The target is an ANTAR domain-containing protein from Acuticoccus, possibly a single domain of it: MADAGPGRAALDRLTGPLENVAALLCFVAGDGWDEARADVIVRLHQVGNRRDVADAIRTAERTVRAEIDAATAIDHLADKLRRRLDGAERACITDMVSKVAYAGSNSSTRASRAVARLLKG

The starting design is a 63-residue minibinder: RMSNMYKVKKLLAAGNIKEAIKEAEELIKDYNEPPEGESGEDKKVRAAVLAELKQLLAIVKAA

Computed backbone of the complex, before any changes:
């Protein structure tokens, strides 16, 4: 089992579903985040209010800067969301993940990884 | 749990049309208020969200 290193601890402190979604999208976008950011924020307003979206984005950007392995973070976040959200909510997030699949150089592979985890079971 | 577009869509799906309209109108009112120190990018994001909310309200009213 992977160690509970500093990066994993930061992921565990993400307590709200919106923070987890924002972090997932940020990790999927990767090096394309700066260009995808505005569009992601607009999409998050579908599932969060103004204050919560702003807070979730701020927290997600801080978490990504903690030098967490992206593949590990995606697995952790997607599994956490799969377990806590209903099917309709997971479909909504899956659509958001698909929308950032071409943001960065590894976003397609990362998006596929996240979707597989969100729809598992 | 959260006041947002998804809540409006769930109310519509449950057949609660009047509640869906009320929620959508409350969201539009909220997003029409610019926050303090709003940047140009933030203004564009807010305008995009408002456009989506107005489209959603139209869908709910047509239901």
């Amino acid at each position: 089992m992977a160690d509970a290193g500093p990066g994993r601890a930061a992921l565990d402190r993400l307590t709200g579903p919106l923070e987890n979604v924002a972090a997932l999208l940020c990790f999927v976008a990767g090096d394309g985040w700066d260009e995808a950011r505005a569009d992601v924020i607009v999409r998050l307003h579908q599932v969060g209010n103004r204050r919560d979206v702003a807070d979730a984005i701020r927290t997600a950007e801080r978490t990504v800067r903690a030098e967490i392995d992206a593949a590990t973070a995606i697995d952790h976040l997607a599994d956490k969301l799969r377990r806590r959200l209903d099917g309709a909510e997971r479909a909504c997030i899956t659509d958001m993940v698909s929308k950032v699949a071409y943001a960065g150089s590894n976003s397609s592979t990362r998006a596929s990884r996240a979707v597989a985890r969100l729809l598992k079971g | 749990r959260m006041s947002n577009m998804y809540k409006v869509k769930k109310l519509l799906a449950a057949g609660n049309i009047k509640e869906a309209i009320k929620e959508a109108e409350e969201l539009i009112k909220d997003y029409n208020e610019p926050p303090e120190g709003e940047s140009g990018e933030d203004k564009k994001v807010r305008a995009a969200v408002l456009a989506e909310l107005k489209q959603l309200l139209a869908i709910v009213k047509a239901a």

The site on the target includes a helical stretch bearing Ala38, Val42, His45, Gln46 and Val47, a loop running on to Arg50, and a neighbouring patch around Pro17, Leu85, Glu89 and Ile93. The binder meets it with its N-terminal loop and three helices. All structures and binding changes described here are computed by a model, not measured. Each variant is built on and compared with the current lead, initially the starting design.

Changing valine 45 to tryptophan is predicted to make the binder stick much less tightly. The valine, in helix 3, rests against the target's Ala38 and Val42, and the variant has no reliable bound position. The large indole probably cannot fit there.

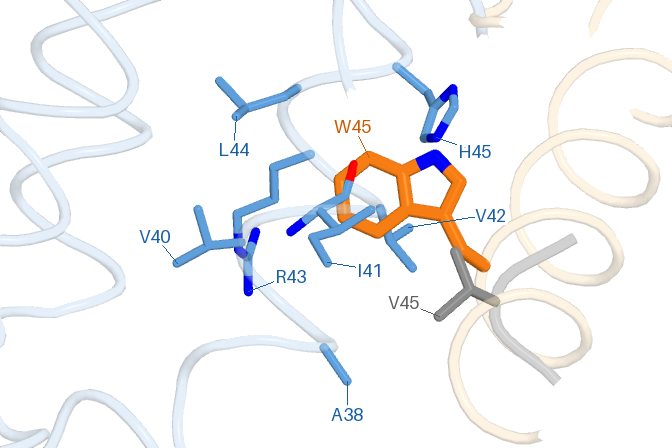
Valine 45 to tryptophan, overlaid on the earlier pose near target Ala38 and Val42, with the old side chain gray, the new one orange and target residues blue. Throughout, dashed lines are the polar contacts of just the one model drawn; only those that persist from model to model count as bonds in the text.

Against the current lead, the arginine 46 to serine variant loses on predicted affinity. This helix 3 arginine lies near the target's Arg50, so removing its charge might seem helpful, yet the binder's placement becomes uncertain. The contacts do not explain the loss.

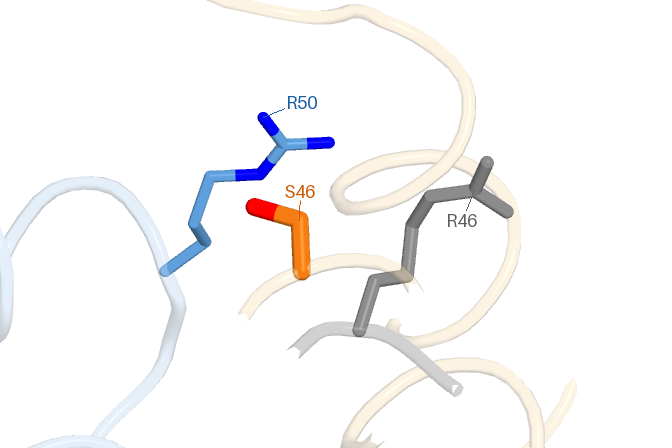
Arginine 46 to serine, with target Arg50.

Asparagine 4 to lysine shifts modelled binding unfavorably. In the N-terminal loop, the asparagine hydrogen-bonds to the backbone of target Val47 and lies against Val47 and Gly48. With lysine the model settles on no clear arrangement, suggesting that a short amide suits this stretch of backbone better.

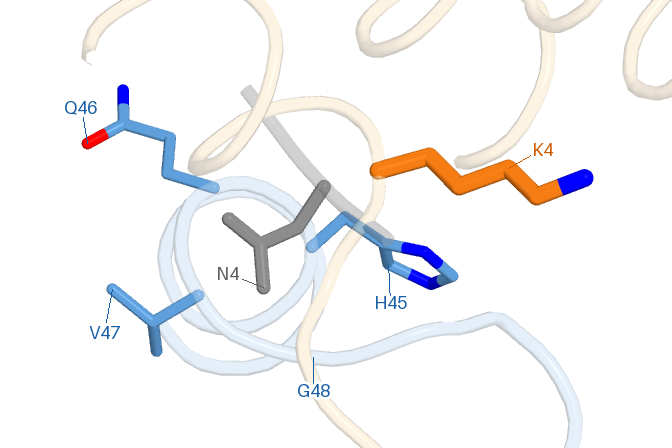
Asparagine 4 to lysine, with target His45 through Gly48.

Substituting asparagine 4 to valine together with arginine 46 to tyrosine greatly reduces predicted affinity, and the docking is again unreliable. Valine cannot make a side-chain hydrogen bond, and tyrosine brings a bulky ring near target Arg50. Either edit could be responsible.

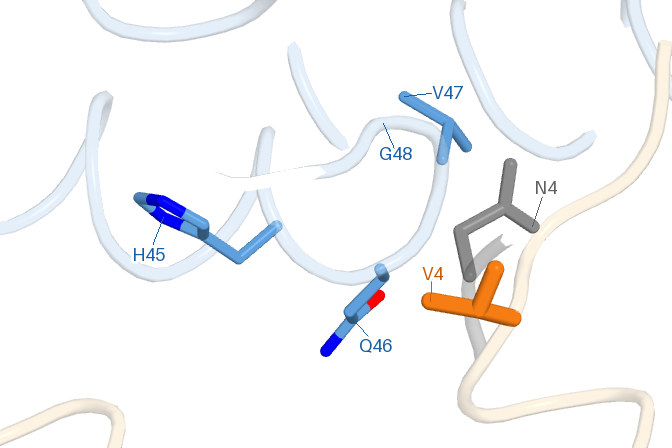
Asparagine 4 to valine, with target His45 through Gly48.

Together, arginine 1 to methionine and asparagine 32 to serine are expected to make the binder stick more tightly. Arg1 only grazes target Pro17, whereas Met1 settles against Pro17 and Leu85, nonpolar partners suited to its side chain. Position 32, in helix 2, has no lasting contact before or after. The binder also gains contact between Met2 and target Glu89, and hydrogen bonds from Asn4 to the target's His45 backbone and from Lys9 to its Gln46. Both edits are carried forward.

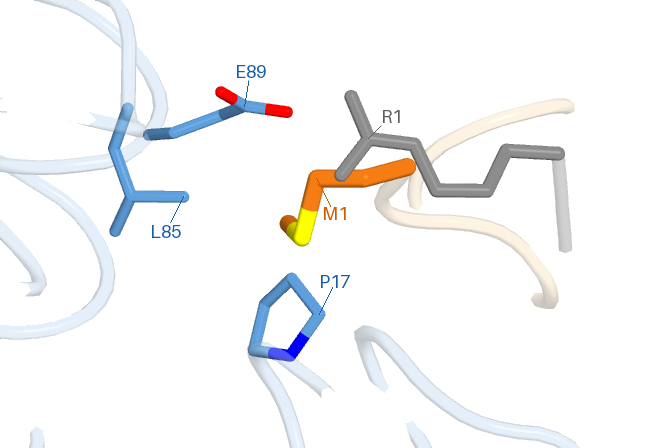
Arginine 1 to methionine, with the old binder overlaid on the new pose beside target Pro17, Leu85 and Glu89.

The variant combining methionine 5 to glutamine and glutamate 52 to aspartate wins on predicted affinity. Position 5, in helix 1, keeps its backbone hydrogen bond and packing with target Gln46. Position 52, in helix 3, gives up a hydrogen bond to Gln46 and just brushes target Val42. The N-terminus rearranges: Met1 reaches the target's Val21, Val47 and Ile93, while Met2 leaves Val47 and Leu85 and Ser3 loses a backbone bond to Val47. Fuller burial of Met1 may explain the gain, though neither edit can be credited alone. This variant becomes the current lead.

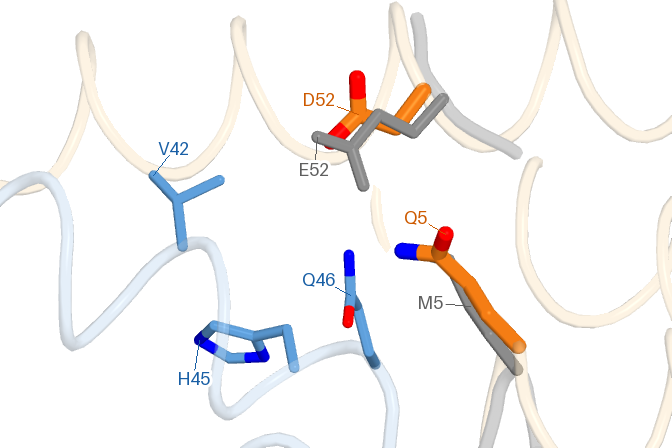
Methionine 5 to glutamine and glutamate 52 to aspartate, with target Val42, His45 and Gln46.

Tyrosine 31 to glutamate and glutamate 33 to leucine, placed in the current lead, shift computed binding sharply for the worse. Tyr31, in helix 2, hydrogen-bonds to target His45 and lies against His45 and Arg50, while the backbone of loop residue Glu33 bonds to Arg50. The variant cannot be placed with confidence, plausibly because the aromatic ring is gone.

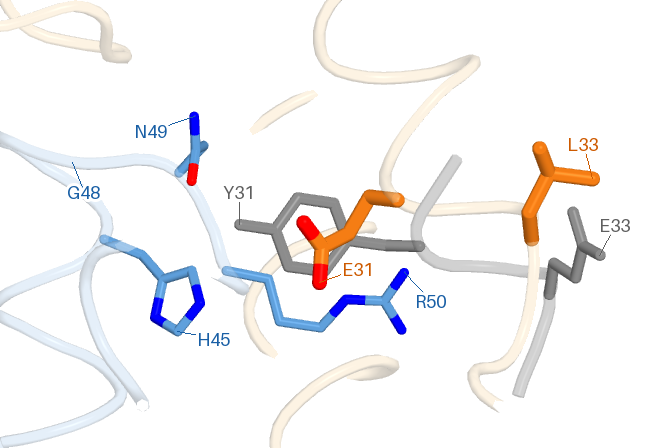
Tyrosine 31 to glutamate and glutamate 33 to leucine, with target His45 and Arg50.

The glutamine 5 to proline substitution greatly reduces predicted affinity. Proline touches target His45 and Gln46, but it has no amide hydrogen, and the backbone bond to Gln46 disappears. The binder's Met1 also comes away from target Pro17, Val21 and Val47, suggesting that this bond helps position the N-terminus.

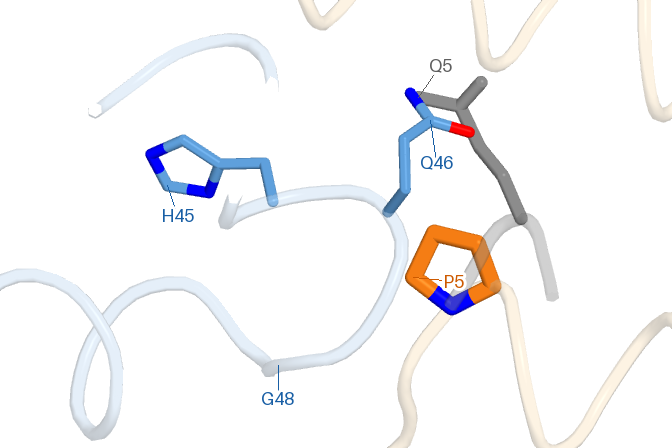
Glutamine 5 to proline, with target His45, Gln46 and Gly48.

With glutamine 5 to glutamate and proline 35 to serine, the binder is predicted to stick about as before. Glutamate, similar in shape to glutamine, preserves the backbone bond and packing with target Gln46. Loop position 35 stays at the fringe of target Arg50. Neither edit is kept.

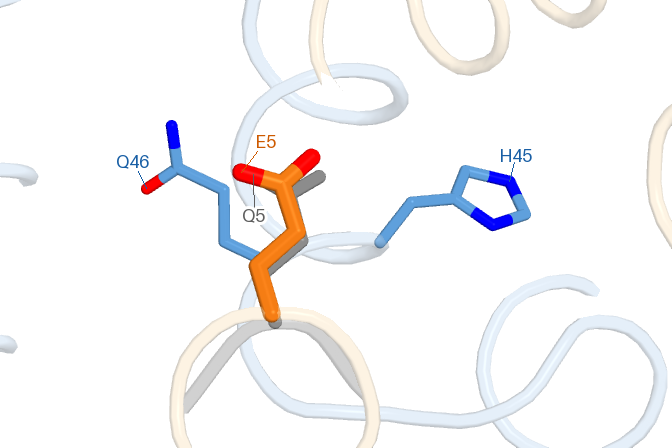
Glutamine 5 to glutamate, with target His45 and Gln46.

Against the current lead, the variant with tyrosine 6 to tryptophan and alanine 48 to lysine loses on modelled affinity. In helix 1, tryptophan retains the tyrosine's backbone bond to target Gln46 and its contact with Val47 and Glu89, and adds Ala88. In helix 3, lysine still touches target Val42. However, the binder's Met1 loses target Val21 and its Ser3 loses Gly48, so either larger side chain may disturb the fit.

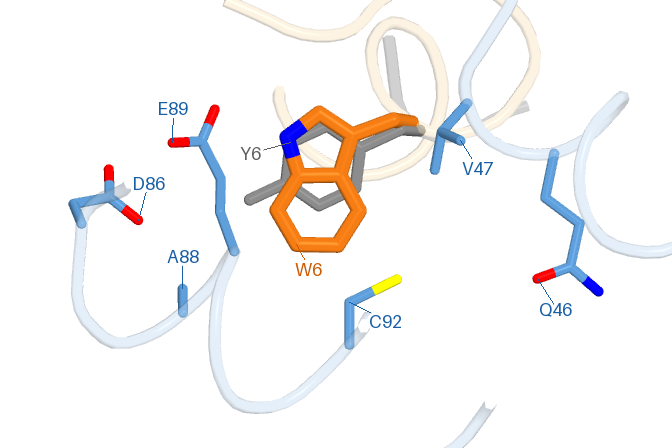
Tyrosine 6 to tryptophan, with target Gln46, Val47, Ala88 and Glu89.

Glutamine 5 to alanine with aspartate 30 to asparagine shifts predicted binding unfavorably. Alanine keeps the contacts with target Gln46, and those of the binder's Ser3 and Asn4 shift. In helix 2, Asn30 keeps the backbone bond to target Arg50 but, being neutral, forfeits the salt bridge. That is a likely cause, although the pairing leaves it unproven.

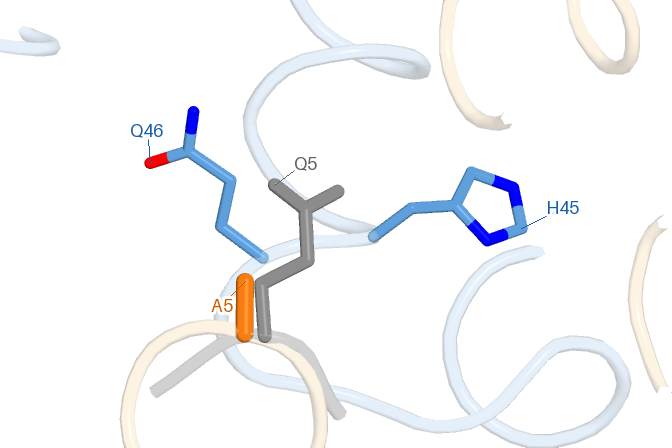
Glutamine 5 to alanine, with target His45 and Gln46.

The arginine 46 to glutamate substitution greatly reduces computed affinity. Glutamate replaces a like-charge encounter with packing and a salt bridge to target Arg50, and the binder's Pro35 also moves against Arg50. However, the binder loses the Glu33 backbone bond to Arg50 and the Ser3 contact with target Gly48. Since serine also fares poorly here, Arg46 may help shape the binder's own acidic loop nearby.

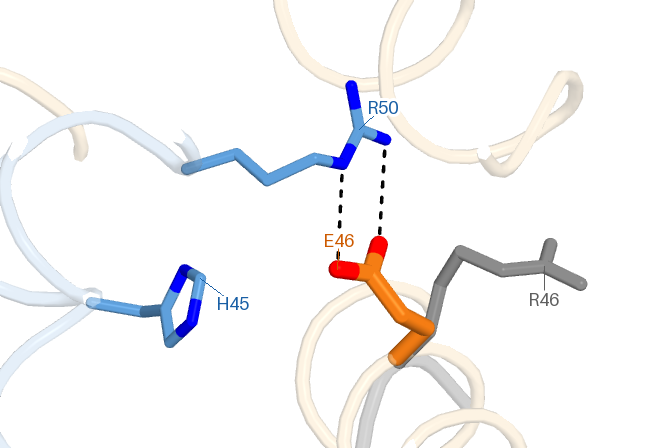
Arginine 46 to glutamate, with target His45 and Arg50.

Serine 3 to tyrosine and glutamate 33 to aspartate are together predicted to make the binder stick less tightly. Tyrosine extends the serine's contact with target Gly48 to Val47, and Asp33 keeps the backbone bond to target Arg50. These contacts offer no clear reason for the decline.

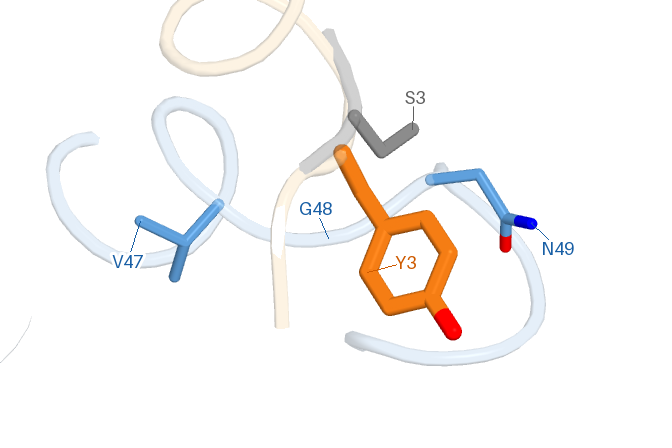
Serine 3 to tyrosine, with target Val47, Gly48 and Asn49.

The methionine 1 to arginine variant loses on predicted affinity. Met1 lies among the target's Pro17, Leu18, Val21, Val47 and Ile93, with a backbone bond to Glu89, whereas arginine holds no stable contact. The binder's Asn4 also moves from target His45 to Val47. This lone reversal supports a contribution from Met1 to the earlier gain, probably because the hydrophobic patch disfavors a charge.

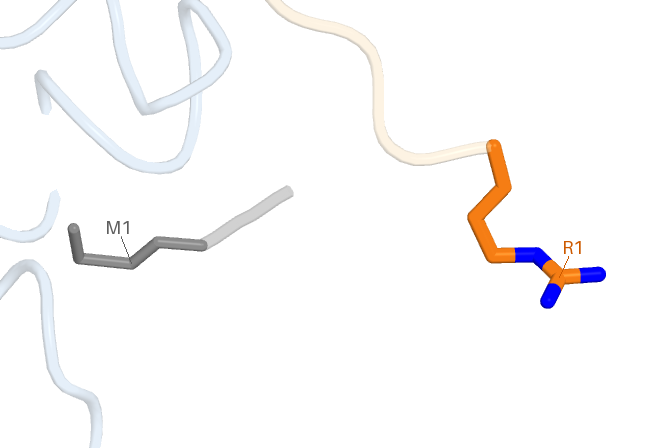
Methionine 1 to arginine, with the old binder overlaid on the new pose and no target residue close enough to draw.

Methionine 2 to phenylalanine, placed in the current lead, shifts modelled binding strongly for the better. The methionine touches only target Glu89, while the ring nestles among Val47, Leu85, Glu89, Cys92 and Ile93. The binder's Met1 relinquishes target Val21, Val47 and Ile93, and Ser3 gains hydrogen bonds to the Val47 backbone. A rigid aromatic group apparently fills this largely nonpolar pocket better, and the edit is carried forward.

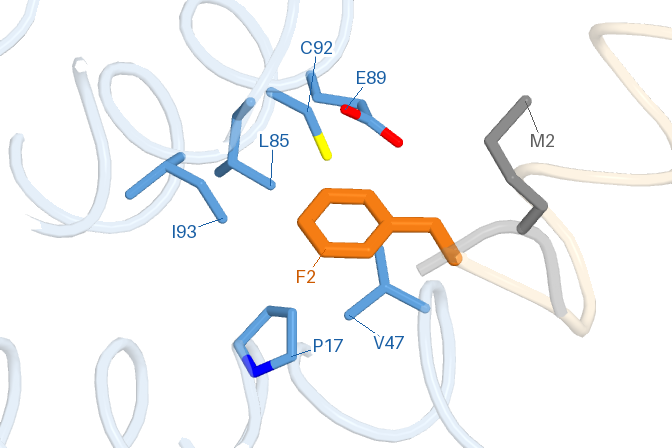
Methionine 2 to phenylalanine, with target Val47, Leu85, Glu89, Cys92 and Ile93.

Substituting tyrosine 31 to asparagine along with glutamate 41 to tryptophan greatly reduces predicted affinity, leaving no dependable binding geometry. Asparagine probably cannot span target His45 and Arg50 as the ring does. Tryptophan also adds bulk in helix 3, where Glu41 only skims target Ala38.

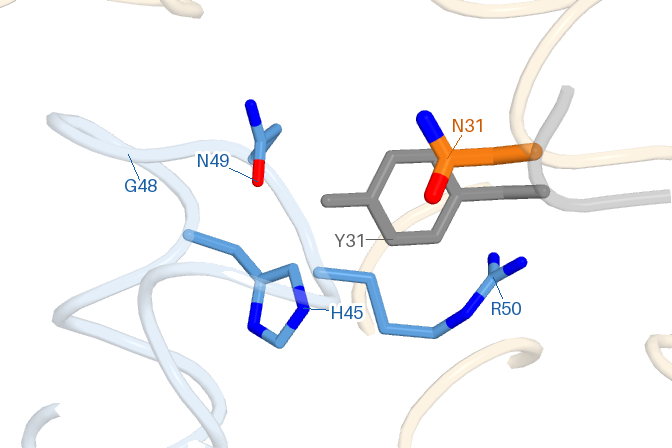
Tyrosine 31 to asparagine, with target His45 and Arg50.

Tyrosine 31 to serine with proline 34 to tyrosine is expected to make the binder stick far less tightly, and its position is again unresolved. Loop residue Pro34 has only marginal contact with target Arg50. The shared loss of Tyr31 across these poorly placed variants points to its importance, although it is never changed alone.

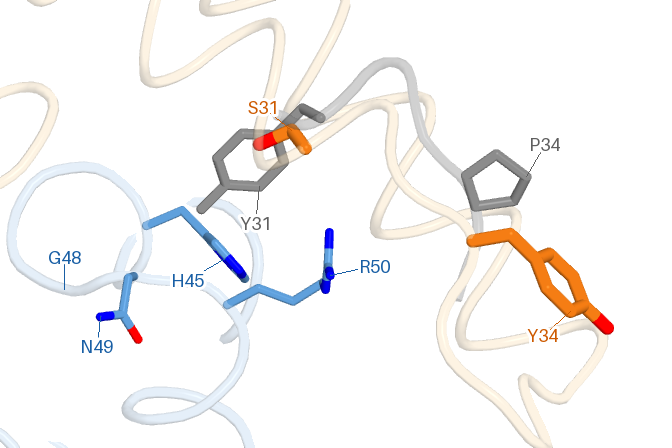
Tyrosine 31 to serine and proline 34 to tyrosine, with target His45 and Arg50.

The variant with glutamine 5 to tyrosine and glutamate 41 to phenylalanine loses heavily on predicted affinity. Tyr5 keeps the contacts with target Gln46 and adds His45, while Phe41 presses against target Ala38 and Ile41. Meanwhile, the binder's Ser3 loses hydrogen bonds to the target backbone at Val47 and Asn49, and its Val45 slides from Ala38 to Ile41. The added bulk may push the binder out of register.

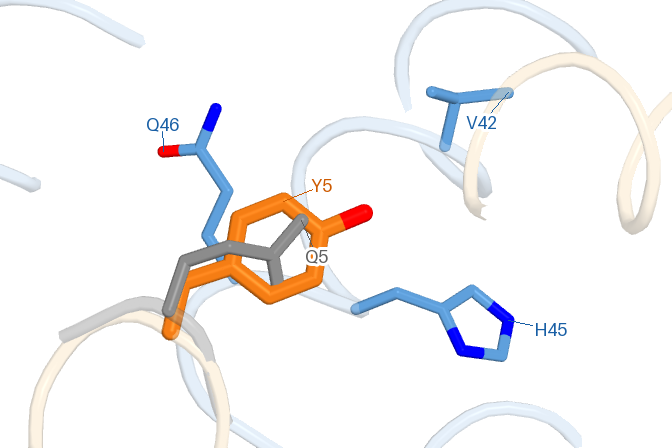
Glutamine 5 to tyrosine, with target Val42, His45 and Gln46.

Glutamate 33 to arginine leaves computed binding roughly where it was. The bond to target Arg50 comes from the backbone and survives the charge reversal, though the binder's Ser3 loses its bond to target Asn49. The edit is not kept.

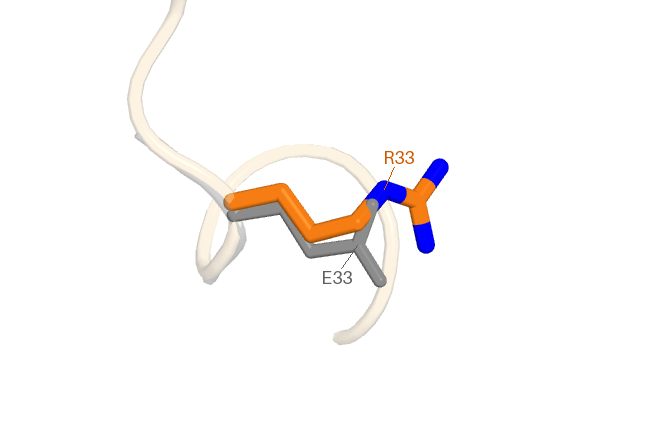
Glutamate 33 to arginine, with no target residue close enough to draw.

The best design carries Met1, Phe2, Gln5, Ser32 and Asp52. It has a confidently modelled interface and is predicted to bind far better than the start: MFSNQYKVKKLLAAGNIKEAIKEAEELIKDYSEPPEGESGEDKKVRAAVLADLKQLLAIVKAA

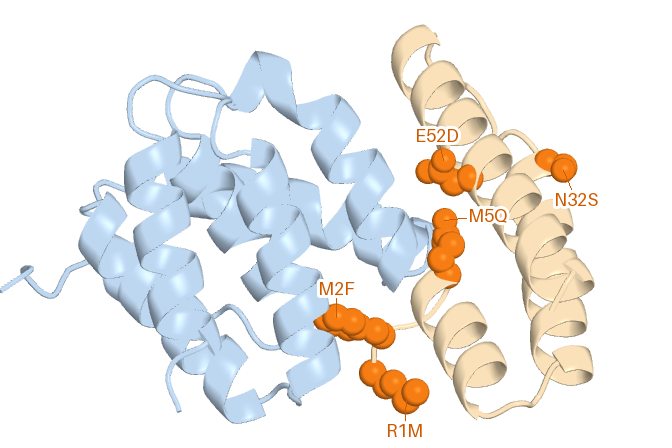
The final complex, with the target pale blue, the binder pale orange and the changed side chains as orange spheres.

The predictions favor a hydrophobic N-terminus, with methionine at binder position 1 and, above all, phenylalanine at position 2 in the pocket formed by target Val47, Leu85, Cys92 and Ile93. Binder positions 3 to 6 hydrogen-bond to the target backbone from His45 to Asn49. They do best with small polar residues at 3 and 4, glutamine or glutamate at 5, and tyrosine at 6.

Around target His45 and Arg50, the model prefers the binder's acidic Asp30 and aromatic Tyr31, though the evidence comes from paired edits. It also prefers Arg46 despite the like charge, while position 33 accepts either charge. Against target Ala38 and Val42, it favors the compact Val45 and Ala48, alongside the untested Val49. The predictions argue against arginine at 1, proline at 5, large rings on this face of helix 3, and extra contacts won at the cost of existing hydrogen bonds.